User: How does this 70-residue minibinder sit on its target, a PDZ domain-containing protein from Ovalentaria?

Binder: DKEDRKIISWFFSIFIAFLMNGMSVESALEILKDGLSPKVYRKFVRMIRRFSESELNKGIEIFERNEVRF

Target: MERRGRAGLQPAGAGEGGGWVLVEARLQGGAPWGFTVQGGLEHGQPLIISKVEEGGKADSVERPLLAGDEIIIINGVELSGYRQEAIALIKGSFKTLQLTVRRFLSTYFSCHLVKSGENSSFL

The two are predicted to dock like this:
């Protein structure tokens, strides 16, 4: 039975009572936004945040992006999962960029995920 | 089976992103437990344990080369 919903292209298998949350990040000020993206349906992969630049816009908002977040909505547009679509939407943003990402709840149990390669003082 | 392989492949990308950001294999696996049924999680862990350190590092290198910066 297909259990895929609108909230992303993740295959069914997260049936243990929902071990994830949706996080909305609102970035201001224009590019560079301070994050990288990897994956996409072109390669049968989730579209995810791969790095967040320390001190960048994505790191400096009330609800920062974290590595491992899956991007599902950009500026109110629900993604199909293709990387090229996400690139177009992000590059088309001028002064503001709004992302909704899916994040595993246990991410908050890891002191290491705040940012890549830096000390953990942000926690 | 075929559905399990799709799920495992999907979560492998997220796993590599965690490692590339300095997380240990053990910590990354614990986080991914939230997203997998117990059966599929055991298969995933079994697969990861068969990779050498060199093979995981190669996965990280490929990931880093293909990311898009914004």
């Amino acid at each position: 039975m297909e259990r895929r919903g609108r909230a992303g292209l993740q295959p069914a298998g997260a049936g243990e009572g929902g071990g994830w949350v949706l996080v909305e990040a609102r970035l201001q000020g224009g590019a560079p936004w301070g994050f990288t993206v990897q994956g996409g349906l072109e390669h049968g992969q989730p579209l995810i945040i791969s790095k967040v630049e320390e001190g960048g816009k994505a790191d400096s908002v009330e609800r920062p992006l974290l590595a491992g977040d899956e991007i599902i909505i950009i500026n109110g547009v629900e993604l199909s999962g293709y990387r090229q679509e996400a690139i177009a939407l992000i590059k088309g943003s001028f002064k503001t960029l709004q992302l909704t990402v899916r994040r595993f709840l246990s991410t908050y149990f890891s002191c290491h995920l705040v940012k890549s390669g830096e000390n953990s003082s942000f926690l | 089976d075929k559905e399990d392989r799709k799920i495992i492949s999907w979560f492998f990308s997220i796993f590599i992103a965690f490692l590339m950001n300095g997380m240990s294999v053990e910590s990354a696996l614990e986080i991914l437990k939230d997203g997998l049924s117990p059966k599929v999680y055991r298969k995933f862990v079994r697969m990861i344990r068969r990779f050498s350190e060199s093979e995981l590092n190669k996965g990280i290198e490929i990931f880093e080369r293909n990311e898009v910066r914004f």

Reply: Its tail pairs with a target strand, setting binder Phe70 among target Phe35, Val37, Ile87, Ile90 and Lys91. Its first two helices cover a second patch, around target Pro46, Ile48 and Phe104. All structures and binding effects here are computed predictions, not experimental observations.

User: What happens with isoleucine in place of binder Asn21 and histidine in place of Arg69?

Reply: Asn21, in the first helix, hydrogen-bonds to target Ser50's backbone, while Arg69 rests against target Thr36. The mutant is predicted to bind far worse. No reliable pose emerges, so contacts cannot explain why.

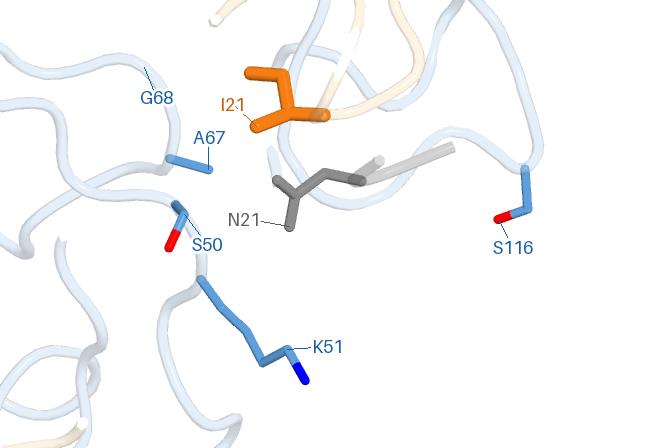
Isoleucine (orange) in place of Asn21 (gray), with target Ser50 and Ala67 (blue). These views use one predicted model apiece and draw its polar contacts as dashes; only those that persist from model to model count as bonds in the text.

User: And leucine in place of Trp10, with histidine in place of Met20?

Reply: Trp10 spreads over target Pro11, Gln45, Pro46 and their neighbors; Met20 meets target Ser50 and Lys51. These first-helix swaps are predicted to be very harmful. The placement becomes uncertain, though reduced nonpolar coverage is a plausible cause.

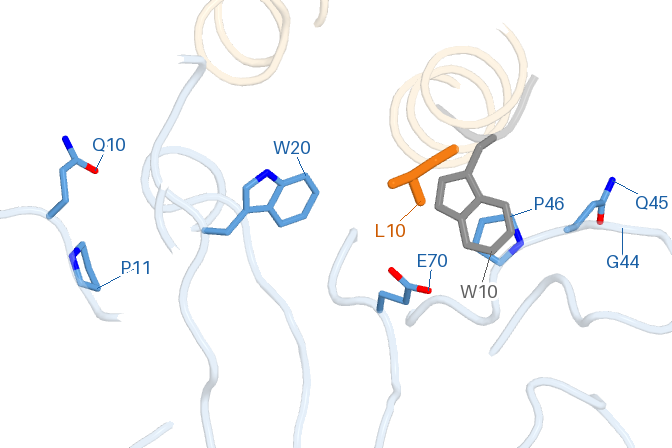
Leucine in place of Trp10, with target Pro11 and Pro46.

User: What about valine in place of Leu32 and isoleucine in place of Phe63?

Reply: Leu32, in the second helix, touches target Phe104; Phe63, in the fourth, touches target Gln38 and Ile48. This pair is predicted to be damaging. Val32 loses steady contact, and Ile63 keeps only Gln38, without the former backbone hydrogen bond. Shorter reach may contribute.

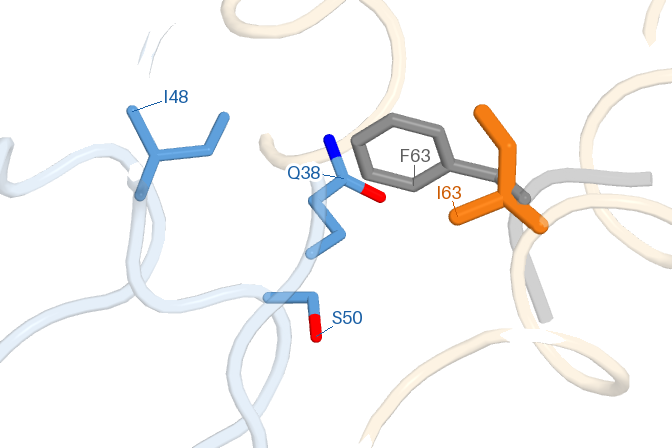
Isoleucine in place of Phe63, with target Gln38 and Ile48.

User: Leucine in place of Phe63, with threonine in place of Phe70?

Reply: Phe63 lies against target Gln38 and Ile48, and Phe70 fills the hydrophobic pocket. The mutant is predicted to bind much worse, with no dependable pose. Small, polar threonine may suit that pocket poorly.

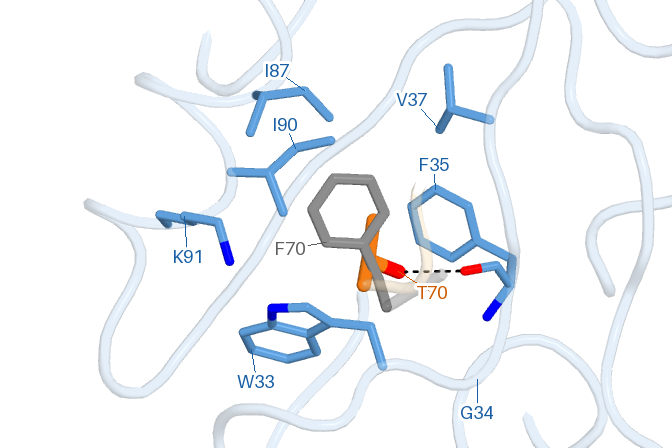
Threonine in place of Phe70, with target Phe35 and Ile90.

User: Glutamine in place of Glu67, with methionine in place of Phe70?

Reply: Glu67, just before the binder's strand, hydrogen-bonds to target Thr36 and Ser50 and forms a salt bridge with Lys51; Phe70 occupies the pocket. Predicted to bind far better, this mutant becomes the incumbent, the baseline for further swaps. Gln67 keeps the hydrogen bonds, loses the salt bridge and reaches target Gln38. Met70 retains phenylalanine's partners, perhaps fitting them more comfortably through its flexibility, but either swap could be responsible.

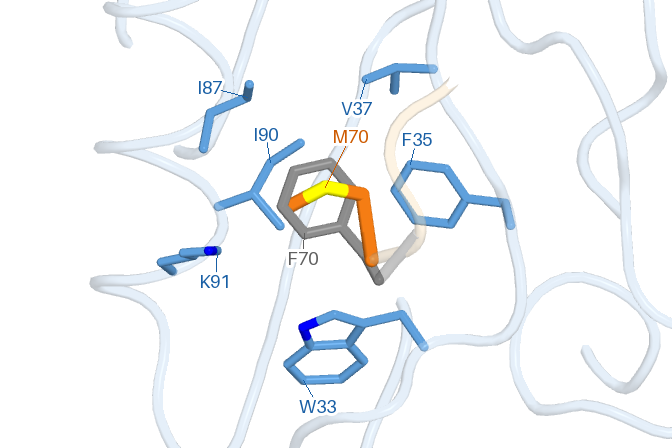
Methionine in place of Phe70, with target Phe35, Val37 and Ile87.

User: How about histidine in place of Asp34 and tyrosine in place of Met70?

Reply: Asp34, in the second helix, hydrogen-bonds to target Leu105 and Ser106; Met70 sits in the pocket. The combination is predicted to be severely damaging. His34 loses those bonds, and Tyr70 loses target Lys91. Histidine probably cannot imitate a carboxylate's grip on the backbone, and tyrosine's hydroxyl may be costly to bury.

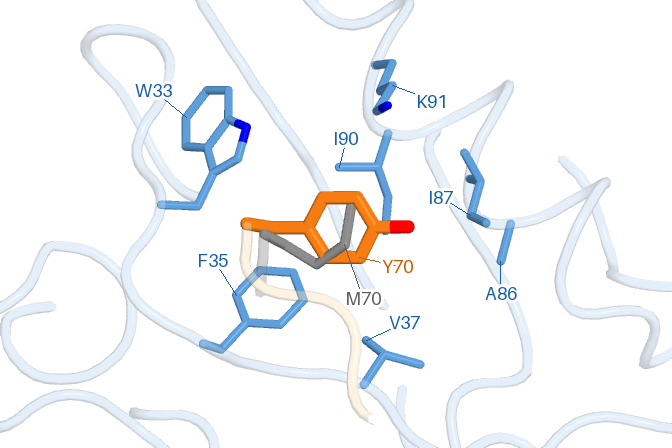
Tyrosine in place of Met70, with target Phe35 and Ile90.

User: Aspartate in place of Trp10, with glycine in place of Asp34?

Reply: Trp10 covers a broad surface around target Pro46, while Asp34 holds target Leu105 and Ser106. The mutant is predicted to bind worse. Asp10 retains only Pro46, and Gly34 makes just a backbone hydrogen bond with target Gly19. Both losses probably matter.

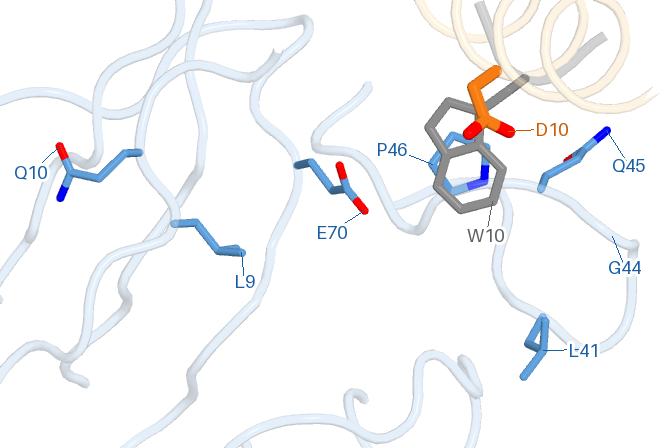
Aspartate in place of Trp10, with target Leu41 and Pro46.

User: Arginine in place of Leu36, with tryptophan in place of Met70?

Reply: Leu36, in a loop, grazes target Ala14; Met70 reaches target Val37 within the pocket. These swaps are predicted to be very harmful. The binder shifts, Arg36 finds no lasting partner, and Trp70 packs against target Trp33 but no longer Val37. Its double ring may be too bulky.

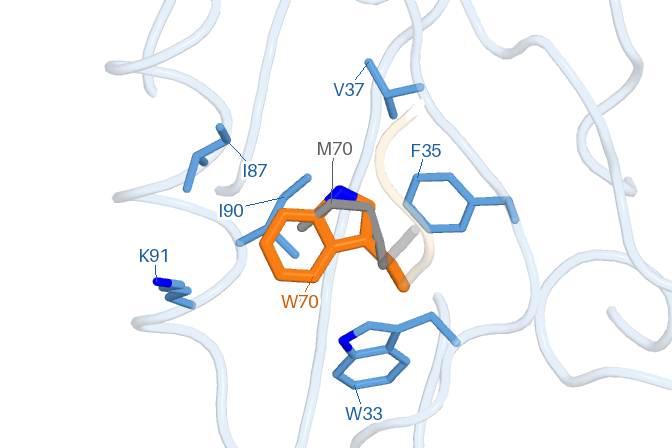
Tryptophan in place of Met70, with target Trp33 and Val37.

User: What of phenylalanine in place of Ile14 and leucine in place of Phe63?

Reply: Ile14 contacts target Pro46, Ile48 and Phe104; Phe63 now contacts target Gln38, Ile48 and Ser50. The mutant is predicted to bind better, and both swaps enter the incumbent. Phe14 adds target Glu70, whereas Leu63 keeps only Gln38. Fuller packing under the first helix may outweigh that loss.

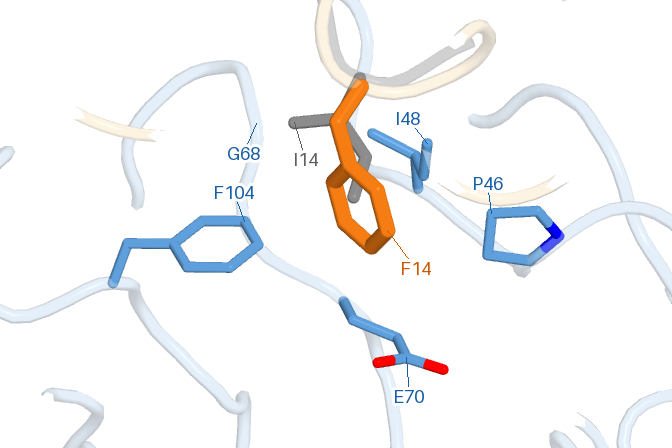
Phenylalanine in place of Ile14, with target Ile48, Glu70 and Phe104.

User: Tryptophan in place of Phe11, with leucine in place of Met70?

Reply: Phe11 touches target Pro11 and Phe104, and Met70's pocket partners include target Ile87. Together the swaps are predicted to be harmful. Trp11 gains contacts, but Leu70 loses Ile87, and binder Asp34 releases the backbone of target Leu105 and Ser106. Branched leucine may fit less well than methionine.

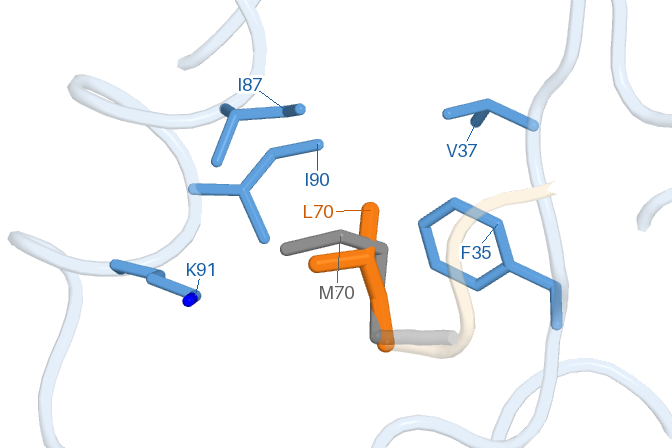
Leucine in place of Met70, with target Ile87 and Ile90.

User: Valine in place of Ala17, with threonine in place of Val40?

Reply: Ala17, in the first helix, only brushes target Ile48; Val40, in the third, has no stable partner. This mutant is predicted to bind better and takes over as incumbent. Val17 nestles against target Ile48, Ser50 and Ala67, while Thr40 stays unengaged. Valine probably fills a gap, though its effect is not isolated.

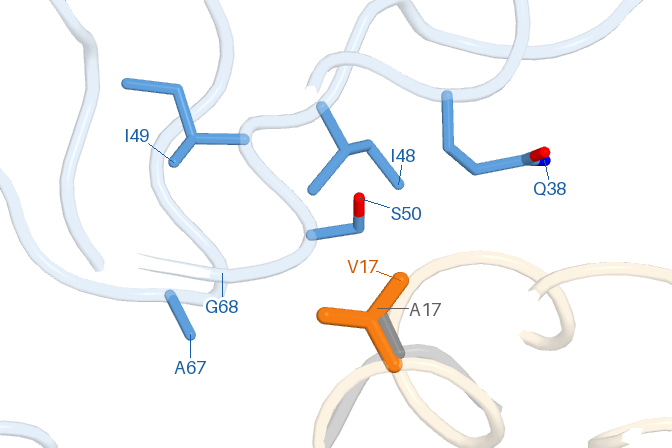
Valine in place of Ala17, with target Ile48, Ser50 and Ala67.

User: And proline in place of Asn21, with serine in place of Asp34?

Reply: Both original residues hydrogen-bond to the target's backbone, Asn21 at Ser50 and Asp34 at Gly19, Leu105 and Ser106. The pair is predicted to be damaging. Pro21 disengages, and Ser34 keeps only a bond to Ser106's side chain. Lost backbone bonding is the likely cost.

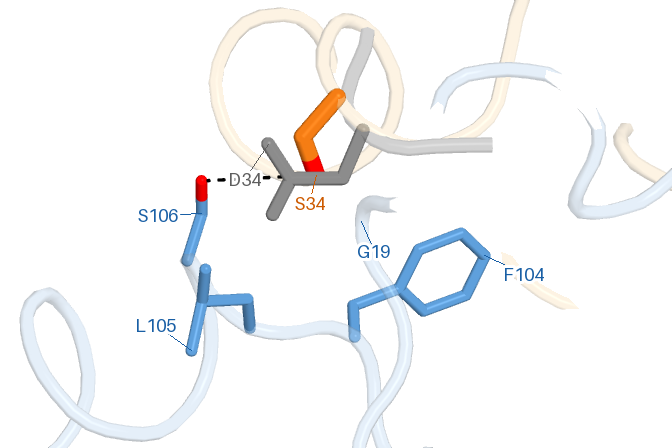
Serine in place of Asp34, with target Leu105 and Ser106.

User: Leucine in place of Phe14, with arginine in place of Gln67?

Reply: Phe14 spans target Pro46, Ile48, Glu70 and Phe104; Gln67 hydrogen-bonds to target Thr36 and Ser50. The mutant is predicted to bind far worse. Without a trustworthy pose, explanations are tentative: leucine may underfill its site, and target Lys51 may repel arginine.

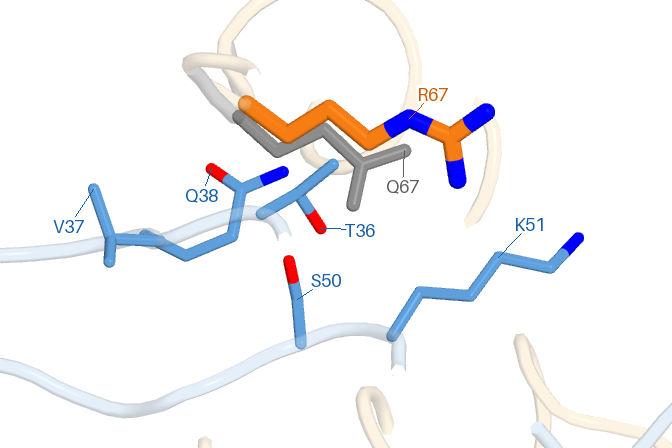
Arginine in place of Gln67, with target Thr36 and Lys51.

User: Phenylalanine in place of Ile31, with arginine in place of Val68?

Reply: Ile31 leans on target Phe104, Ser106 and Thr107. Val68 pairs backbones with target Val37 and touches Ile87. These swaps are predicted to be highly damaging. The binder moves, and neither new residue holds a contact, suggesting that one or both are too large.

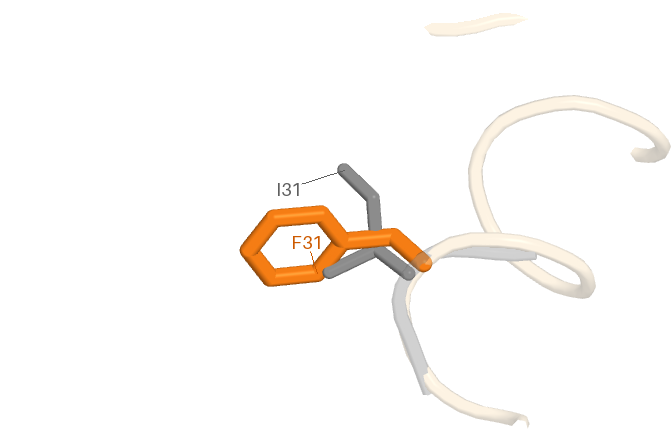
Phenylalanine in place of Ile31, with the old binder overlaid on the new pose and no target residue close enough to draw.

User: What about valine in place of Trp10 and aspartate in place of Phe14?

Reply: Both rings pack broadly around target Pro46. The mutant is predicted to bind much worse. Val10 keeps only target Pro46, and Asp14 only Phe104. Nonpolar coverage shrinks, and aspartate's charge is probably unwelcome near target Glu70.

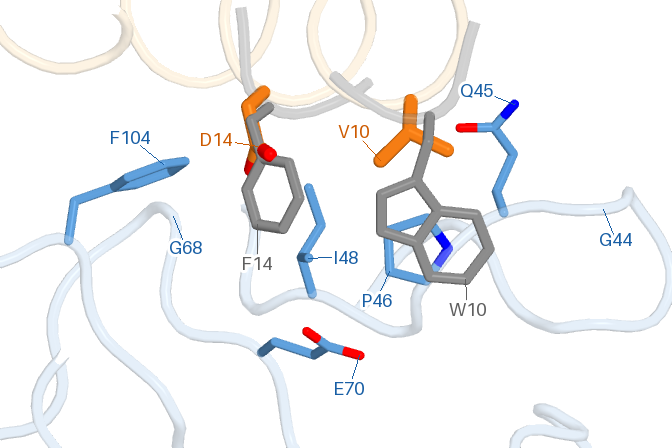
Valine in place of Trp10 and aspartate in place of Phe14, with target Pro46, Glu70 and Phe104.

User: Tyrosine in place of Phe18, with lysine in place of Arg69?

Reply: Phe18 meets target Gly68, Phe104 and Leu113; Arg69 meets target Thr36. The swaps are predicted to be tolerated, with no clear gain, so the incumbent stays. Tyr18 keeps only Gly68, and Lys69 still touches Thr36. The contacts do not explain why the lost packing costs so little.

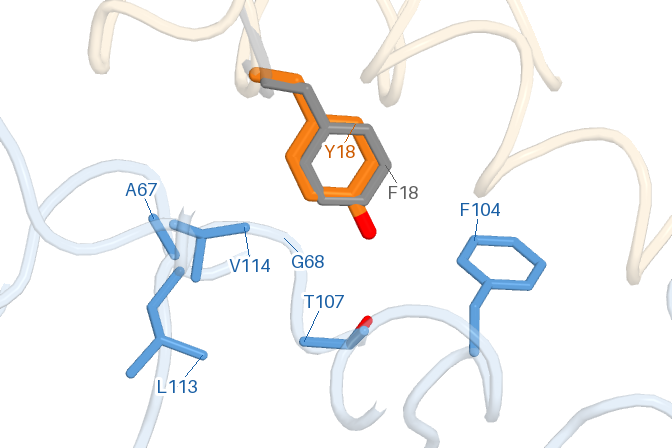
Tyrosine in place of Phe18, with target Gly68 and Leu113.

User: Which design comes out best, and what does this target want?

Reply: The best carries Phe14, Val17, Thr40, Leu63, Gln67 and Met70. It is predicted to bind far better than the start, with a confidently modelled interface.

Sequence: DKEDRKIISWFFSFFIVFLMNGMSVESALEILKDGLSPKTYRKFVRMIRRFSESELNKGIEILERNQVRM

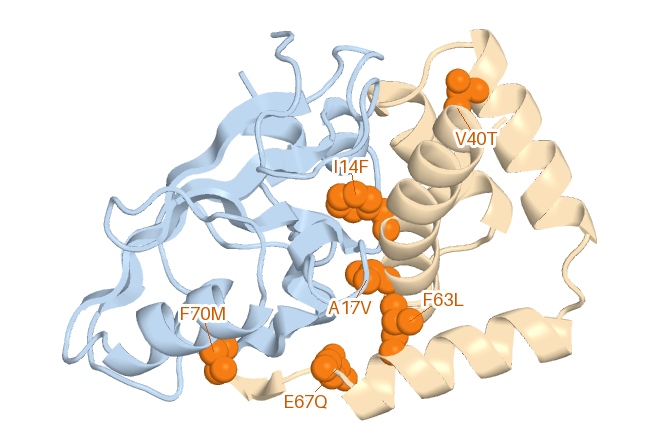
The final complex, target pale blue and binder pale orange, with changed side chains as orange spheres.

The predictions favor a binder tail that pairs with the target's strand, with neutral, hydrogen-bonding glutamine at 67, compact valine at 68 and flexible, nonpolar methionine at 70. On the binder's helices, they favor aromatic rings at 10 and 14, valine at 17, aliphatic packing at 31 and 32, and Asn21 and Asp34 for bonding to the target's backbone.

They disfavor tyrosine, tryptophan, threonine or leucine at 70, arginine at 67 or 68, extra bulk at 31, and smaller side chains at 10, 14 or 34. Because the swaps come in pairs, each single-position preference remains an inference.